User: The target is a PilZ domain-containing protein from Bacillaceae: MYYKRNESYRFVFHQPVAGKLTRSETYSKVTTDVEVLDVSNQGAKLFCPNTVNLKKHTNIFLSFRLNTALFQAAGVIVWIKKYPRSCELGVHLNTDEEYKESMTRELKQIAKKATKNK

The starting nanobody, numbered sequentially like the target, is: QVQLQESGGGLVQAGGSLRLSCAASGRTSRIAAMGWFRKAPGKEREFVAAIDLFGGSTYYADSVKGRFAFSRDNAKNTVYLQMNSLKPEDTAVYYCVAGRLLFPDSIRADDFDYWGQGTQVTVSS

The predicted pose of the binder on its target:
Amino acid sequence: MYYKRNESYRFVFHQPVAGKLTRSETYSKVTTDVEVLDVSNQGAKLFCPNTVNLKKHTNIFLSFRLNTALFQAAGVIVWIKKYPRSCELGVHLNTDEEYKESMTRELKQIAKKATKNK
Amino acid sequence: QVQLQESGGGLVQAGGSLRLSCAASGRTSRIAAMGWFRKAPGKEREFVAAIDLFGGSTYYADSVKGRFAFSRDNAKNTVYLQMNSLKPEDTAVYYCVAGRLLFPDSIRADDFDYWGQGTQVTVSS
């Protein structure tokens, strides 16, 4: 019981989930539309369809919906993979127990609908 | 909703010390920064100190650098402000604050989304 494998679940969406990424730039908040490619209890992988000037260790605030539930978390960029006109981001999120419980509930619903529809 | 609970204020002689505490509760997944602002009678709210919860970087107003020290409990969501060499001009209501983002180049009151009720610090001569 006390020994728990420290593996992050990663739920990869069949259809990317629309999200908004907010960050500080100099003296203003900047919000960018992103796609949430996958999520875990500790983070997310995002796709940004525009070239933006993002750096590792930048504080961010991520907002997205699963089904009708709103998820919001502060976080930090831990890696960036740049492409000519886009980028992928790995973010580490500050998650609490309510966030984790809600995430589990919504992901189970999404997985159940995907099985039913196929 | 994030709730902030301050403690540790009081009356102290000039040159003395106090330690402020602030515990965050509720939807704490929404915060990236915690800090302190203060309001003295007849003055605007003034930035005192802030900490980036992800990297642990600390920021101080020039008026308190070297005298005030920020720290964080490893249990997280609780921060402390050690206030040393207190001066009468440090007299104010001290507010714990938290924000979804930190703007380290220009830390402003409007950038913090959550505010405590405040704790009085009075420094007598």
């Amino acid at each position: 019981m006390y020994y728990k494998r420290n593996e992050s679940y990663r739920f990869v969406f069949h259809q990317p989930v629309a999200g908004k990424l907010t960050r500080s730039e100099t003296y203003s908040k900047v919000t960018t539309d992103v796609e949430v490619l996958d999520v875990s209890n500790q983070g997310a992988k995002l796709f940004c369809p525009n070239t933006v000037n993002l750096k590792k260790h930048t504080n961010i605030f991520l907002s997205f919906r699963l089904n009708t539930a709103l998820f919001q978390a502060a976080g930090v960029i831990v890696w960036i993979k740049k492409y000519p006109r886009s980028c992928e981001l790995g973010v580490h999120l500050n998650t609490d127990e309510e966030y984790k419980e809600s995430m589990t509930r919504e992901l189970k619903q999404i997985a159940k609908k995907a099985t039913k529809n196929k | 909703q994030v709730q902030l609970q301050e403690s540790g204020g009081g009356l102290v002689q000039a040159g003395g010390s106090l330690r402020l505490s602030c515990a965050a509760s509720g939807r704490t997944s929404r915060i990236a920064a915690m800090g302190w602002f203060r309001k003295a009678p007849g003055k605007e709210r003034e930035f005192v100190a802030a900490i980036d919860l992800f990297g642990g970087s600390t920021y101080y107003a020039d008026s308190v650098k070297g005298r005030f020290a920020f720290s964080r409990d490893n249990a997280k969501n609780t921060v402390y402000l050690q206030m040393n060499s207190l001066k009468p001009e440090d007299t104010a209501v001290y507010y714990c604050v938290a924000g979804r983002l930190l703007f380290p180049d220009s830390i402003r009151a409007d950038d913090f989304d959550y505010w405590g009720q405040g704790t009085q610090v009075t420094v007598s001569s």

Advisor: All structures and outcomes here are a model's predictions, plausible but untested by experiment.

User: What does the nanobody replacement D105->G do in the first trial?

Advisor: Computed binding drops sharply. D105, in CDR3, has no lasting contact with the target, yet the glycine variant cannot be placed reliably. Contacts do not explain this; glycine may make the loop too flexible.

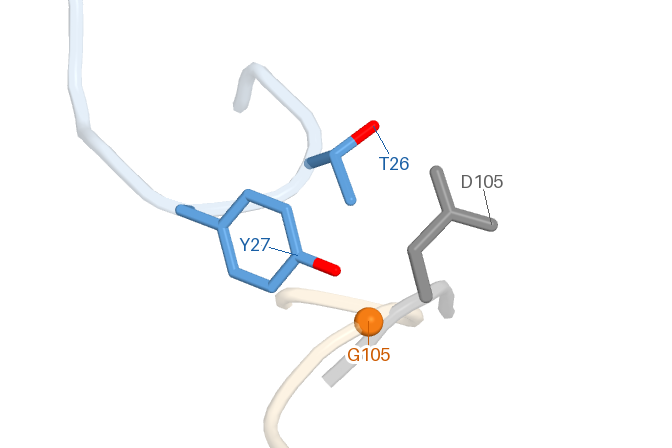
D105->G beside target T26 and Y27, with the old side chain gray, the new one orange and target residues blue. Only one of the repeated predictions is pictured each time, with dashes for its possible hydrogen bonds; a bond that most other predictions lack is treated as absent in the text.

User: What about A32->T with D52->N?

Advisor: The pair is predicted to bind much more weakly. A32 in CDR1 and D52 in CDR2 only graze target A74 and N59, respectively, and the variant's position is uncertain. This trial cannot separate the two effects.

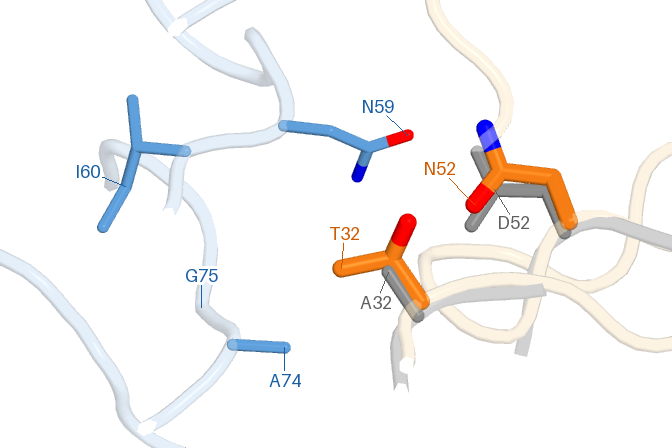
A32->T and D52->N, overlaid on the earlier pose, near target N59 and A74.

User: And R100->Q?

Advisor: It is expected to reduce affinity greatly. R100 in CDR3 rests against target F61, close to the like-charged K29. Glutamine removes that charge, but no dependable complex emerges, suggesting that arginine's long side chain contributes more than any repulsion costs.

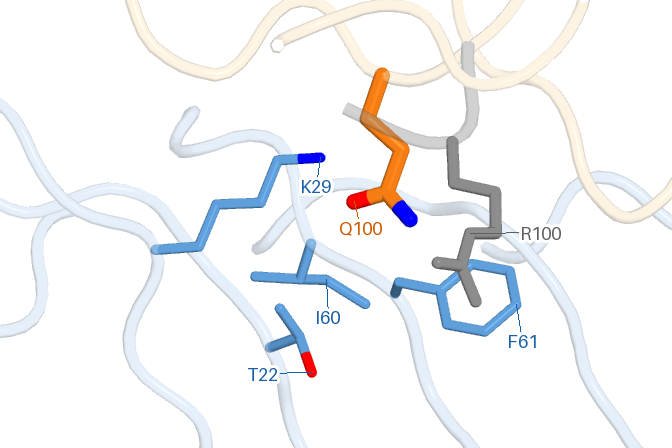
R100->Q near target K29 and F61.

User: How do F54->W and F103->Q fare?

Advisor: Computed binding falls steeply. F54 in CDR2 lies against target A74, G75, V76, H92 and N94, while F103 in CDR3 meets target S24, Y27 and K29. The variant has no clear placement. Tryptophan may be too bulky, or glutamine may sacrifice packing.

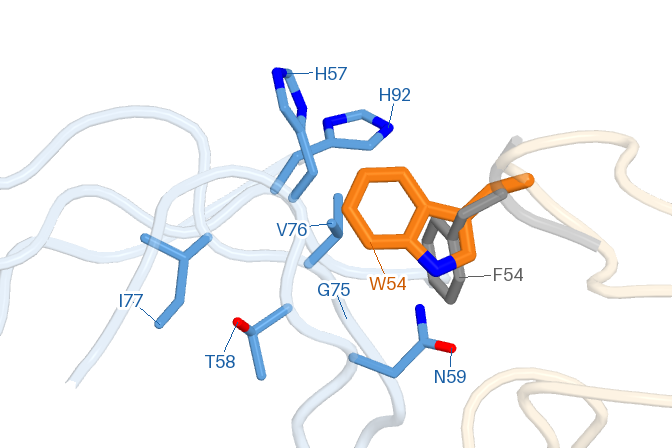
F54->W, overlaid on the earlier pose, near target G75, V76 and H92.

User: What happens with S29->R and F103->I?

Advisor: Together they are predicted to diminish binding severely. S29 in CDR1 sits against target T95 and makes backbone hydrogen bonds with A74 and D96. Arginine may not fit so close a space, but F103 also loses its ring, and the new geometry is too uncertain to assign blame.

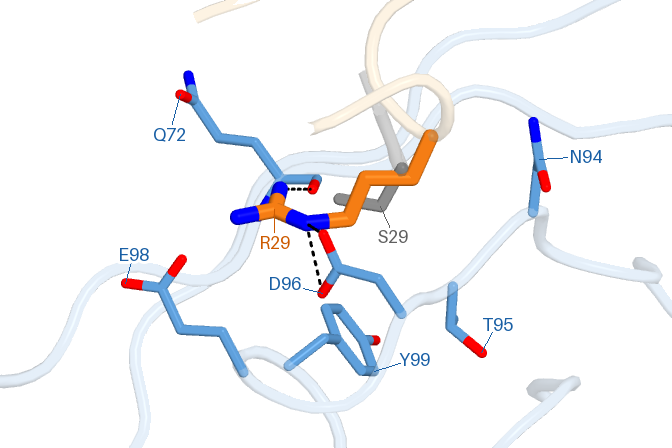
S29->R near target Q72, T95 and D96.

User: And R100->E with L101->E?

Advisor: Much weaker binding is predicted. In CDR3, R100 contacts target F61, and L101 nestles among target R23, K29, N59 and I60. The glutamates yield no convincing complex despite the nearby positive charges, perhaps because this patch needs nonpolar packing more than opposite charge.

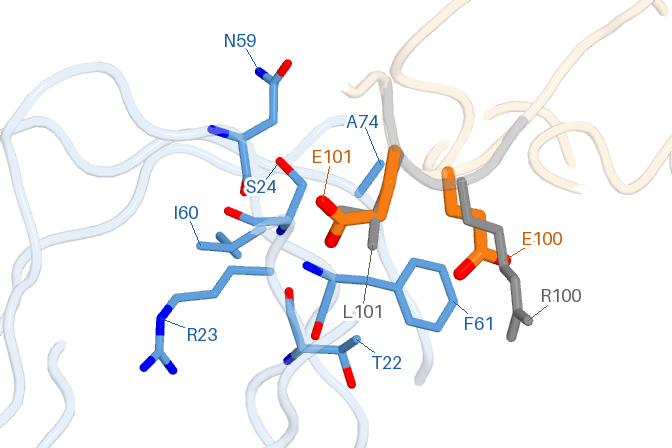
R100->E and L101->E, overlaid on the earlier pose, near target R23, I60 and F61.

User: What does R27->F do?

Advisor: Expected affinity falls a long way. R27 in CDR1 lies against target E98 and forms a salt bridge with it. Phenylalanine cannot pair with that charge, which probably explains why the variant finds no reliable position.

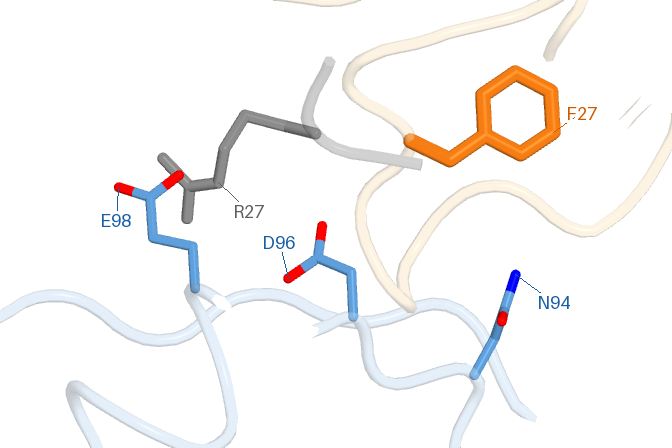
R27->F, overlaid on the earlier pose, near target D96 and E98.

User: How about S29->T with R108->F?

Advisor: Computed binding goes far down, so the starting design remains the current lead. R108 in CDR3 only brushes target Y27, whereas S29 fits closely against target T95 and D96. Threonine's extra methyl could disturb that fit, but the variant's placement is unresolved and either replacement could be responsible.

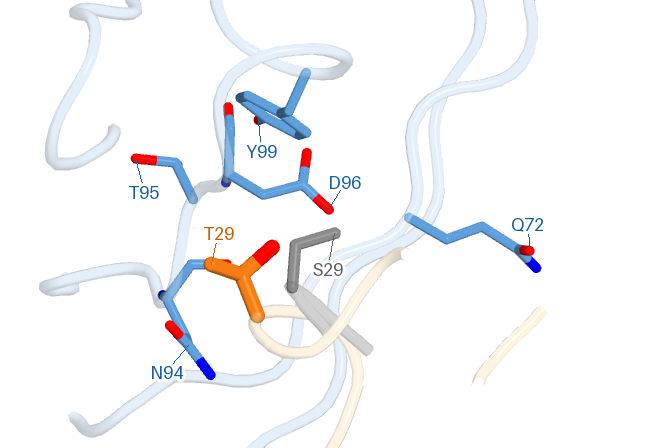
S29->T, overlaid on the earlier pose, near target T95 and D96.

User: What about D52->N with L102->I?

Advisor: This pair is predicted to bind more tightly and becomes the current lead. N52 hydrogen-bonds to target N59, which D52 hardly reaches; an amide can donate as well as accept such bonds. In CDR3, L102's faint contacts with target S24 and N59 give way to a backbone hydrogen bond between I102 and S24. Neither replacement earns sole credit, though A32->T now looks the likelier cause of the second trial's loss.

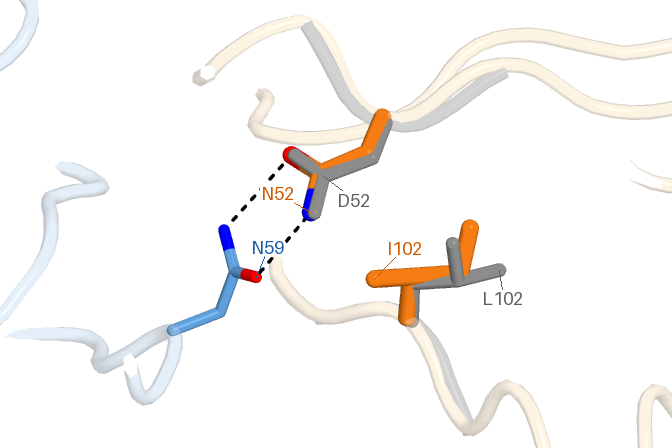
D52->N and L102->I near target N59.

User: And I102->F with F103->D?

Advisor: Computed binding goes up, and both join the current lead. F102 loses the hydrogen bond to target S24 and merely skims N59. D103 gives up F103's packing against target S24 and K29, keeping only a light touch on S24. These losses do not explain the gain, although binder L101 shifts from target N59 to F61, possibly a better hydrophobic partner.

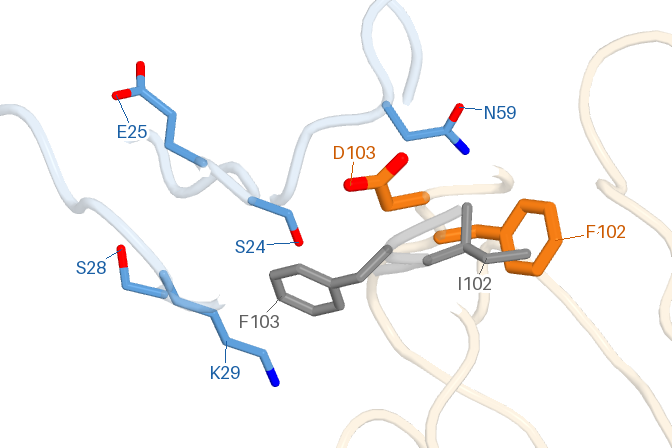
I102->F and F103->D near target S24, K29 and N59.

User: What does R30->L do?

Advisor: It is expected to enhance affinity and is carried forward. Leucine keeps this CDR1 position against target F61 and Q72, though arginine's hydrogen bond to Q72 disappears. Target D96 gains a salt bridge with binder R27 and a hydrogen bond with S29, and binder R100 is no longer close to target K29. A compact nonpolar side chain may suit F61's ring and let the loop settle.

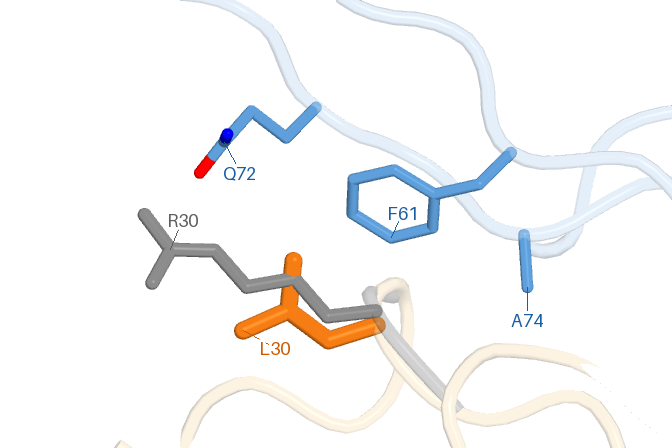
R30->L near target F61, Q72 and A74.

User: How does N52->L fare?

Advisor: It is predicted to diminish binding greatly, so N52 stays. Leucine is similar in size but cannot make asparagine's hydrogen bond to target N59, and scarcely reaches that residue. The polar contact therefore seems important.

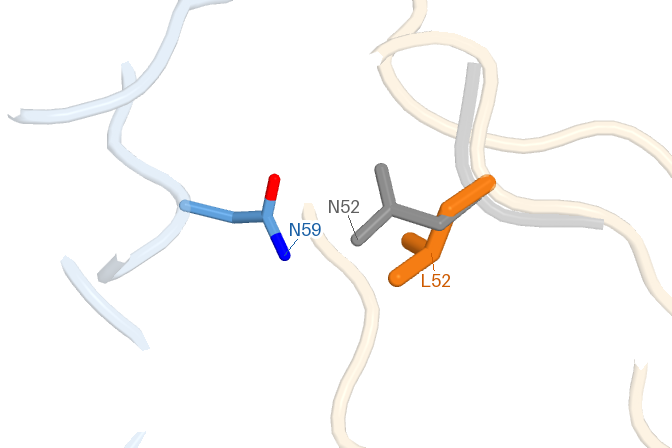
N52->L beside target N59.

User: And S106->Y?

Advisor: Computed binding is essentially unchanged, and the current lead keeps serine. S106 in CDR3 has no persistent target contact here, and tyrosine only grazes target T26, apparently too little to matter.

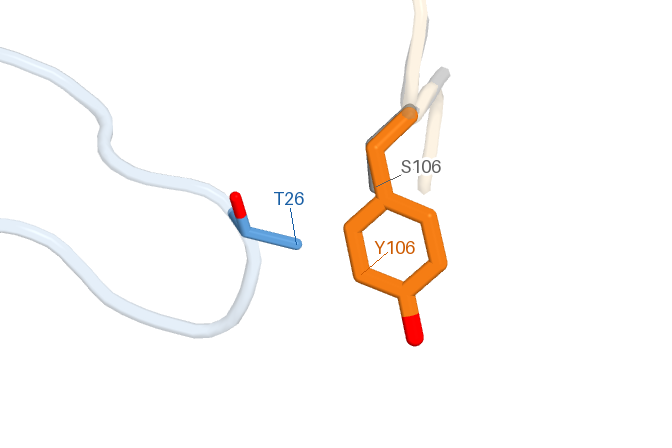
S106->Y beside target T26.

User: What about A32->W with N52->S?

Advisor: Expected affinity drops heavily, and neither is kept. A32 lightly touches target N59 and A74, and N52 hydrogen-bonds to N59, but the variant has no trustworthy placement. Tryptophan may crowd the interface, serine may be too short for the bond, or both.

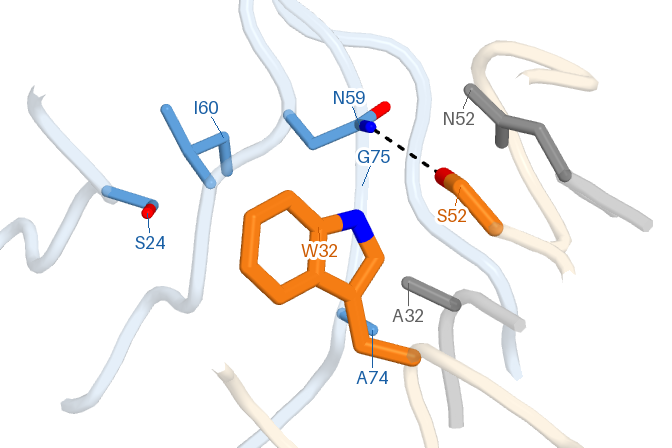
A32->W and N52->S near target N59 and A74.

User: And N52->H with F54->T?

Advisor: The variant is predicted to bind far more weakly than the current lead. H52 keeps a hydrogen bond to target N59 and packs against it, and binder F102 gains a backbone hydrogen bond there. However, T54 retains only V76 from F54's target patch, losing A74, G75, H92, L93 and N94. The missing ring is the likelier cause, though this trial does not isolate it.

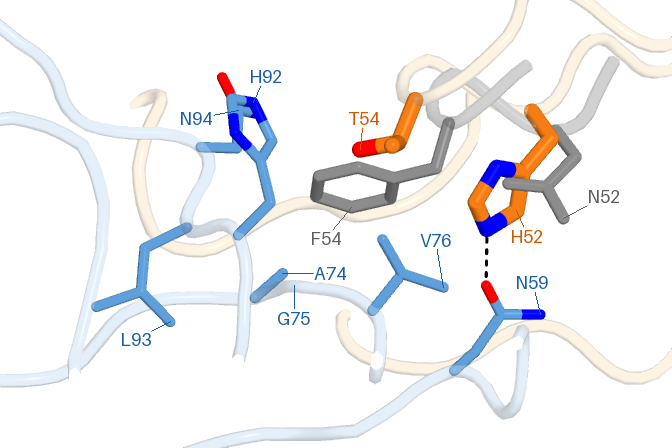
N52->H and F54->T near target N59, V76 and H92.

User: Which design is best overall?

Advisor: The design carrying R30->L, D52->N, L102->F and F103->D is predicted to bind far more tightly than the start, with a confidently modelled interface: QVQLQESGGGLVQAGGSLRLSCAASGRTSLIAAMGWFRKAPGKEREFVAAINLFGGSTYYADSVKGRFAFSRDNAKNTVYLQMNSLKPEDTAVYYCVAGRLFDPDSIRADDFDYWGQGTQVTVSS

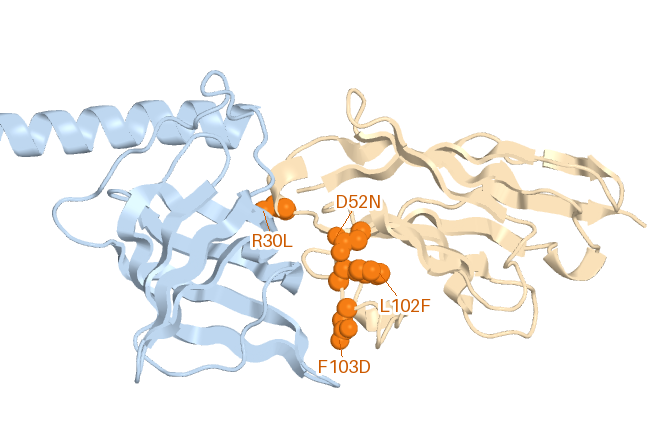
The final complex, with the target pale blue, the binder pale orange and side chains that differ from the start as orange spheres.

User: What does this target want from a binder?

Advisor: The predictions favor a CDR1 held by backbone hydrogen bonds from T28, S29 and I31 to the target surface formed by A74, N94 and D96. They prefer a positive R27 for target D96 and E98, a nonpolar L30 against target F61, and probably small residues at binder positions 29 and 32.

In CDR2, they favor a hydrogen-bonding N52 for target N59 and the F54 ring across target A74 to V76 and H92 to N94. In CDR3, the long R100 and hydrophobic L101 pack around target F61, while binder positions 102, 103 and 106 appear more tolerant.

They argue against glycine at binder position 105, phenylalanine at 27, leucine at 52 and glutamine at 100. Less certainly, because the replacements come in pairs, they also discourage enlarging 29 or 32, replacing F54, or making 100 and 101 acidic.